Student: The target is an integron gene cassette protein from Alteromonadaceae.

Its sequence is: MTERKLINELTNVCEAFKTQGNGFIWLTHQGHWRSPDVVAVFTTERQRNNALSDGWDEAFITQVTIALESIKSTPNSIRFDSEEACDKQSQGDWEKHLSKPLYH

The starting minibinder is: NNKRKLNQEERIDVRFDIWITYKKAKAEIHASSMPKKTKKKLKSALLQAASSKSAESARRLADYVEKIRGQLSPKLLKLLEKVLRLIDMLN

Predicted starting complex, target first:
């Protein structure tokens, strides 16, 4: 019940969702393995908006929650972002971008 | 020559080693004297590769590492190459 297990579970989720070809390209996490903040990243804002309007976010949240439950973890938050937003708002600096307040 | 298929436990270990090596490389980038813009681009490519663990993300990282090779300390280069080798073992 450790960060090792968290990395494995989140990688499985990432691989499963990348196959849909809708612009989702990677995810990462921040914080403690028992209550991580998870961020899913799309290439463009349009792709992110389309996926969320199609219910992709509900499916993703469900799968992350199930995966984390299996290791006695619960997501503190799940956010959806894009390379385009990071480029425009944070000059492509993901470390800075991820330290900002949550988006909706 | 031929890459051996990893069993499930080995894949879990490699996924974790990528993350640990990424954290070490990130710390080394932060401590380096590279230009601020170079640090940002390298950290972002590294984060994407370490998080996605895909051949495509690794290729993007490798291409950027080659572009800036002359600015990398031997220690940092070794860490970046380790991340790339570990991702290759998964793909």
């Amino acid at each position: 019940m450790t960060e090792r297990k968290l990395i494995n579970e989140l990688t499985n989720v990432c691989e499963a969702f990348k196959t849909q070809g809708n612009g989702f390209i990677w995810l990462t996490h921040q914080g403690h393995w028992r209550s991580p903040d998870v961020v899913a990243v799309f290439t463009t804002e349009r792709q992110r908006n389309n996926a969320l309007s199609d219910g992709w976010d509900e499916a993703f949240i469900t799968q992350v929650t199930i995966a984390l439950e299996s290791i006695k973890s619960t997501p503190n938050s799940i956010r959806f972002d894009s390379e385009e937003a990071c480029d425009k708002q944070s000059q492509g600096d993901w470390e800075k971008h991820l330290s900002k307040p949550l988006y909706h | 020559n031929n890459k051996r298929k990893l069993n499930q436990e080995e894949r879990i270990d490699v996924r974790f080693d990528i993350w640990i090596t990424y954290k070490k490389a990130k710390a080394e980038i932060h401590a380096s004297s590279m230009p601020k813009k170079t640090k940002k681009k390298l950290k972002s490519a590294l984060l994407q590769a370490a998080s996605s663990k895909s051949a495509e993300s690794a290729r993007r990282l490798a291409d950027y590492v080659e572009k800036i090779r002359g600015q990398l300390s031997p220690k940092l280069l070794k860490l970046l190459e380790k991340v790339l080798r570990l991702i290759d073992m998964l793909n």

All structures and binding effects here come from computational prediction, not from laboratory measurement.

What does the binder replacement S52A do?

Tutor: It is predicted to stabilize the complex. The starting design has no reliable placement on the target, whereas this mutant settles with A52, on its second helix, lightly brushing target K18, I25 and W26. A methyl group may suit that partly nonpolar spot better than a hydroxyl, though there are no earlier contacts to compare. This mutant becomes the incumbent, the design that new replacements are made on and judged against.

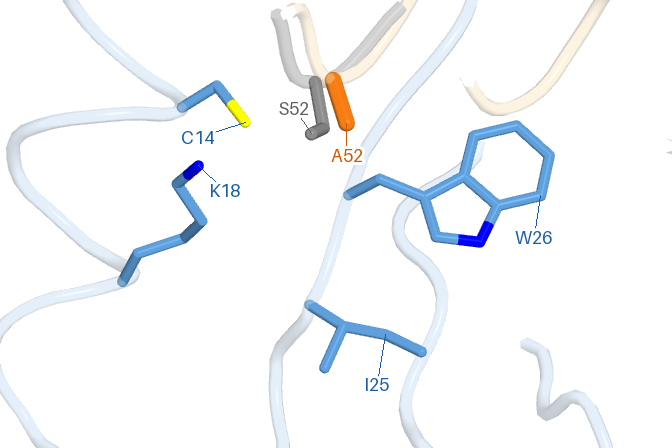
Binder S52A beside target C14, K18, I25 and W26, with the old side chain gray, the new one orange and target residues blue. Dashes in these pictures mark polar contacts in a single prediction; the text counts only contacts that most of the models share.

Student: What about K23H, on the binder's first helix?

Tutor: This replacement is predicted to destabilize the complex severely. Binder K23 forms a salt bridge with target E3, and with histidine the binder cannot be placed with confidence. Histidine is shorter and mostly uncharged at neutral pH, so it is probably a poor partner for the glutamate. K23 stays.

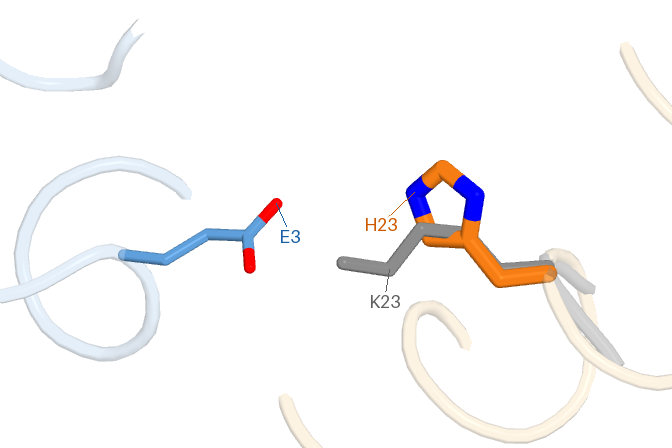
Binder K23H with target E3.

Student: How does W19Y, on the same helix, compare?

Tutor: Tyrosine is predicted to stabilize the complex, so W19Y joins S52A in the incumbent. Binder W19 hydrogen bonds to target E3 and rests against target I7 and H29. Y19 keeps all of that and also packs against E3, suggesting that the smaller ring fits more snugly.

Elsewhere, binder L47 gains contact with target W94 and the backbone of binder A52 hydrogen bonds to target K18, while binder S51 loses its hydrogen bond to target T28. Some of the benefit may come from this resettling.

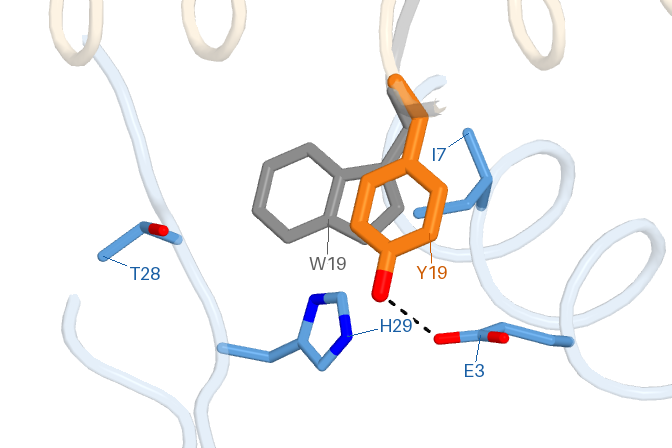
Binder W19Y among target E3, I7, T28 and H29.

Student: What happens with E9M in the binder?

Tutor: The prediction is a strongly destabilized complex. E9, early in the first helix, makes a salt bridge with target R4, and the mutant has no dependable binding arrangement. Methionine has comparable reach but no charge, which points to the lost pairing as the cause.

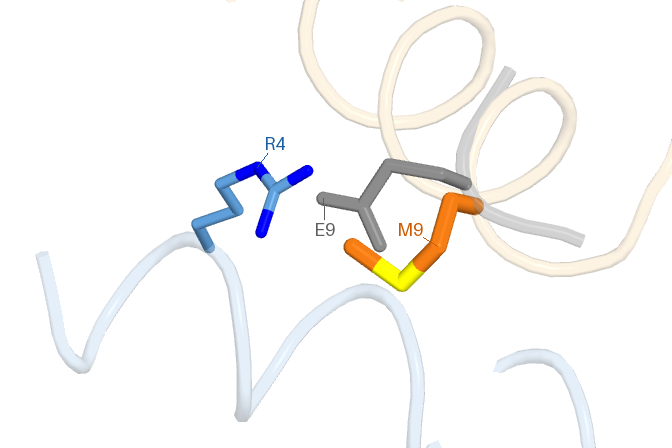
Binder E9M with target R4.

Student: And A52L, on the binder's second helix?

Tutor: Leucine is predicted to destabilize the complex greatly. In the incumbent, the A52 backbone hydrogen bonds to target K18, but with leucine the binder's position becomes uncertain. Leucine has the same backbone atoms, so the likely problem is a bulky side chain where the helix comes close to the target.

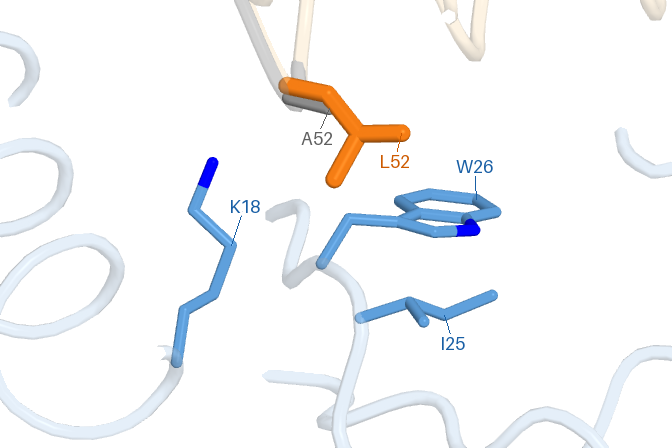
Binder A52L near target K18, I25 and W26.

Student: How does the binder fare with R15S?

Tutor: That mutant is predicted to destabilize the complex. From the first helix, R15 hydrogen bonds to target N8 and N12, lies against T11 and forms a salt bridge with E15. Serine only grazes target I7 and T11. It seems too short to replace a side chain that engages successive turns of the target helix.

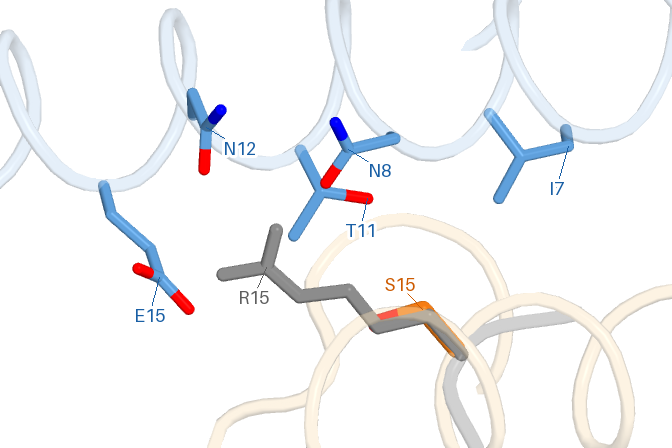
Binder R15S facing target I7, N8, T11, N12 and E15.

Student: What does D13P do in the binder's first helix?

Tutor: A large destabilization of the complex is predicted. Binder D13, like E9, pairs with the positive charge of target R4, and no convincing placement emerges with proline. Proline both removes the charge and tends to disrupt a helix, and this mutant cannot separate those effects.

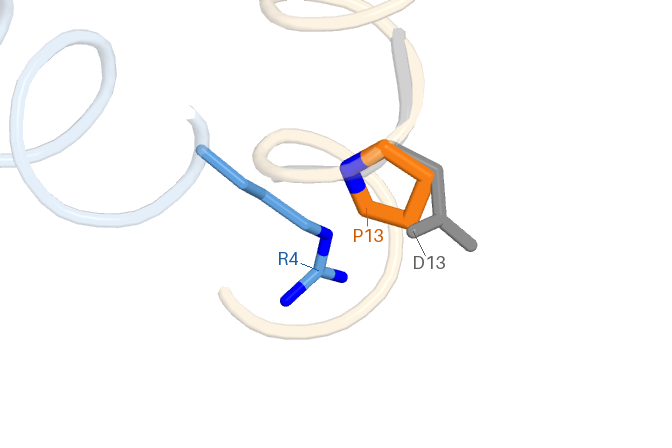
Binder D13P with target R4.

Student: What is the prediction for binder R15K?

Tutor: It is expected to destabilize the complex sharply. Where arginine engages target N8, N12, T11 and E15, lysine leaves the binding mode unresolved. Positive charge alone appears insufficient, perhaps because arginine's broad guanidinium group can bridge more partners. The contacts do not explain why lysine fares worse than serine.

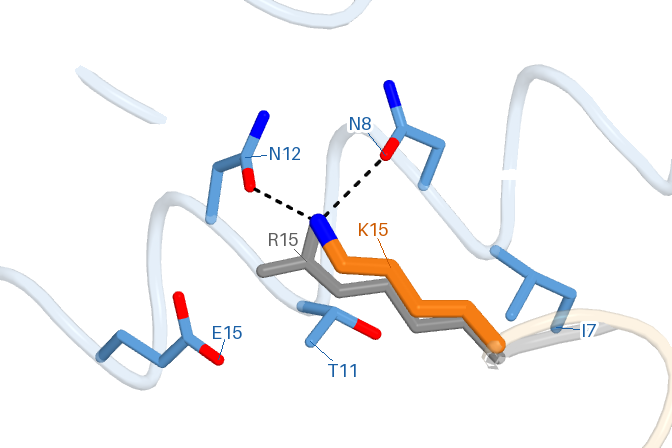
Binder R15K alongside target I7, N8, T11, N12 and E15.

Student: What about L47H, on the binder's second helix?

Tutor: Histidine here is predicted to destabilize the complex substantially. Binder L47 nestles against target W26 and W94, while the mutant has no trustworthy docked position. Those tryptophans offer a hydrophobic surface that probably suits leucine better than a polar ring.

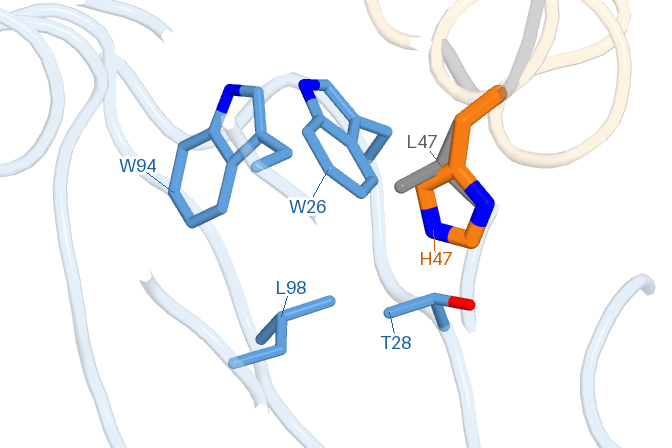
Binder L47H among target W26, T28, W94 and L98.

Student: How does binder K23T turn out?

Tutor: It is predicted to destabilize the complex by a wide margin. In this incumbent K23 only skims target E3, yet threonine leaves the binder without a clear placement. So light a contact does not explain the size of the loss. Threonine and histidine both give up a long, positive side chain, so attraction to E3 may matter even without a close salt bridge.

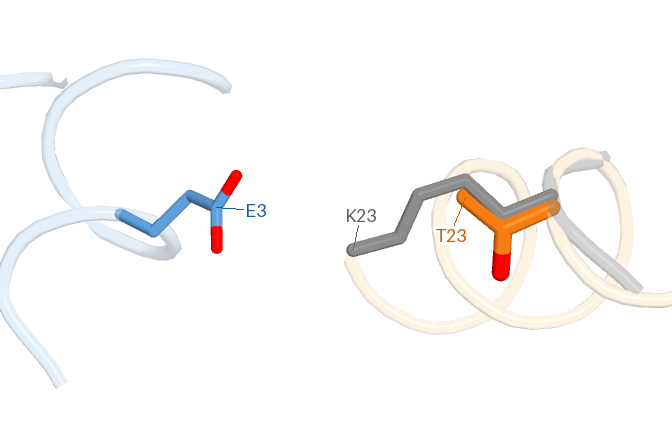
Binder K23T with target E3.

Student: And F16I, in the binder's first helix?

Tutor: The complex is predicted to be heavily destabilized. Binder F16 lies against target E3 and R4, and with isoleucine the model finds no firm arrangement. A flat ring can cover the carbon stems of those charged side chains, which the shorter, branched isoleucine may be unable to do.

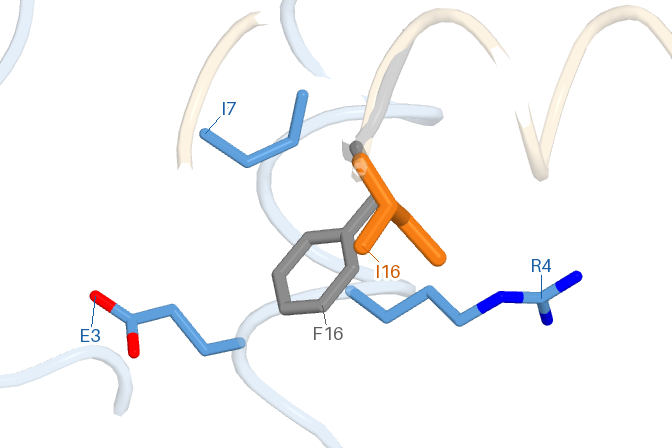
Binder F16I beside target E3, R4 and I7.

Student: What comes of R15Y in the binder?

Tutor: It is predicted to leave the stability of the complex about unchanged, so the incumbent keeps R15. Tyrosine retains packing with target T11 but gives up the polar links to N8, N12 and E15. Binder K53 also loses its hydrogen bond to target T11. Meanwhile, binder F16 gains contact with target I7, and binder K26 forms a salt bridge with target E95. These gains plausibly offset the losses.

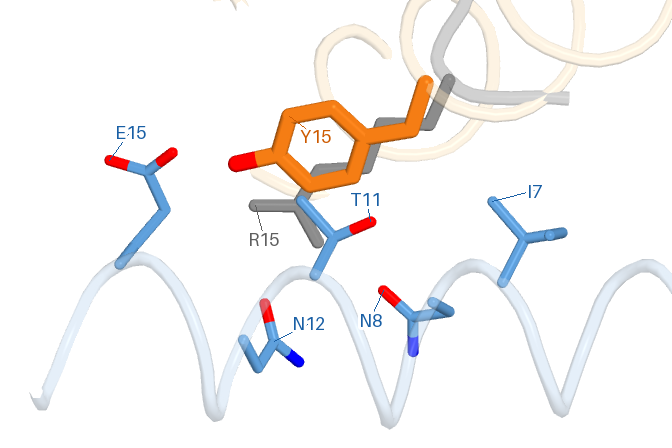
Binder R15Y opposite target I7, N8, T11, N12 and E15.

Student: What does K53M do, in the loop after the binder's second helix?

Tutor: Methionine is predicted to destabilize the complex. Binder K53 both hydrogen bonds to target T11 and packs against it, whereas M53 makes only glancing contact with target I7 and T11. The missing amino group probably accounts for the loss. The salt bridge between binder K26 and target E95 appears here too, but does not seem to compensate.

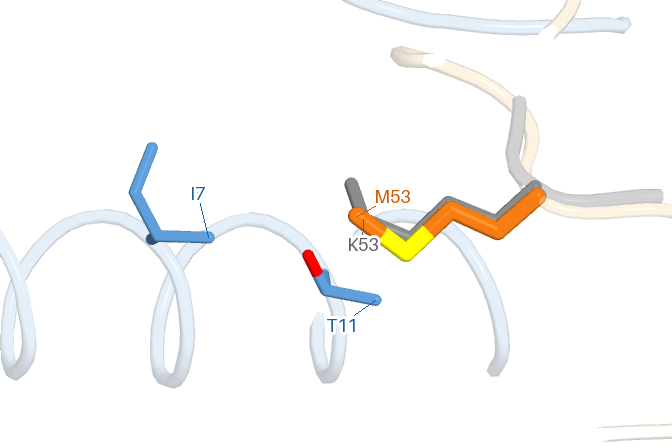
Binder K53M near target I7 and T11.

Student: How about A52E in the binder?

Tutor: This replacement is predicted to destabilize the complex severely. Alanine allows a backbone hydrogen bond to target K18, and although glutamate could in principle pair with that lysine, the mutant cannot be positioned reliably. Taken with serine and leucine, this suggests that the site prefers a side chain that is both small and nonpolar.

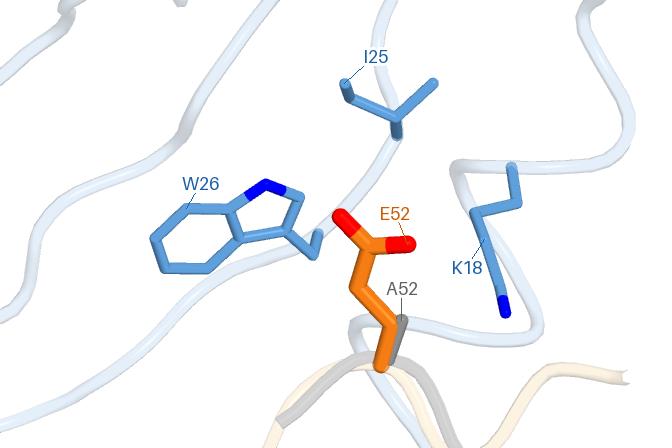
Binder A52E beside target K18, I25 and W26.

Student: What about Q48R, on the binder's second helix?

Tutor: Arginine is predicted to stabilize the complex greatly. Binder Q48 rests against target W26. R48 preserves that contact and also reaches target E83, packing against it and forming a salt bridge. The gain probably comes from a side chain long enough to lie along the tryptophan while delivering a positive charge to the glutamate. The incumbent now carries S52A, W19Y and Q48R.

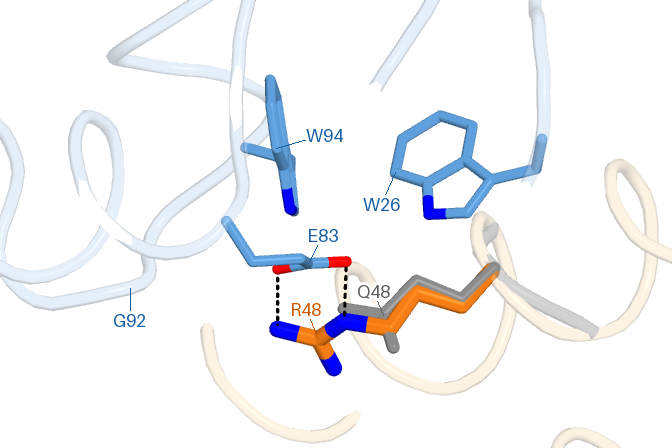
Binder Q48R among target W26, E83, G92 and W94.

Student: How does binder Y19I compare with that incumbent?

Tutor: It is predicted to destabilize the complex strongly, so Y19 stays. Tyrosine hydrogen bonds to target E3 and packs against E3, I7 and H29, and isoleucine keeps only the I7 contact. Binder F16 also picks up contact with target I7, apparently to little avail. Since tryptophan and tyrosine both reach E3 and H29, the position seems to favor an aromatic ring bearing a hydrogen bond donor.

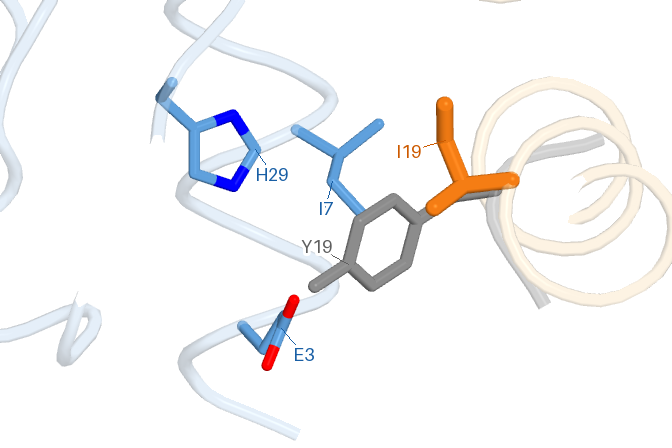
Binder Y19I facing target E3, I7 and H29.

Student: Which design ranks highest overall?

Tutor: It is the incumbent with W19Y, Q48R and S52A, which is predicted to form a far more stable complex than the starting design and has a confidently modelled interface.

Its sequence is: NNKRKLNQEERIDVRFDIYITYKKAKAEIHASSMPKKTKKKLKSALLRAASAKSAESARRLADYVEKIRGQLSPKLLKLLEKVLRLIDMLN

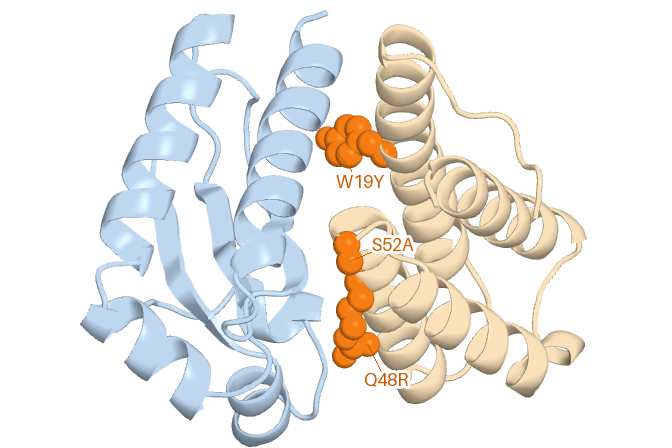
The whole final complex, with the target pale blue, the binder pale orange and the side chains that differ from the start as orange spheres.

Student: What does this target want from a binder?

Tutor: On the binder's first helix, the predictions favor complementary charges around an aromatic center. Acidic binder residues E9 and D13 pair with target R4, and binder K23 pairs with target E3. Between them, binder F16 covers target E3 and R4, while binder Y19 offers a ring to target I7 and H29 and a hydrogen bond to E3. Binder R15 spans target N8, T11, N12 and E15, although tyrosine does about as well through different contacts.

On the second helix, they favor hydrophobic L47 against target W26 and W94, long and positive R48 reaching target E83, and small, nonpolar A52 beside target K18 and W26. In the following loop, binder K53 supplies a hydrogen bond to target T11. Binder K43 also pairs with target E95, and binder S44 hydrogen bonds to the target backbone at G92 and W94, though no mutant tests either.

The predictions argue against removing the binder's charges at 9, 13, 23 or 53, putting proline at 13, or trading the rings at 16 and 19 for isoleucine. They also disfavor serine or lysine at 15, a polar ring at 47, and bulky or polar side chains at 52.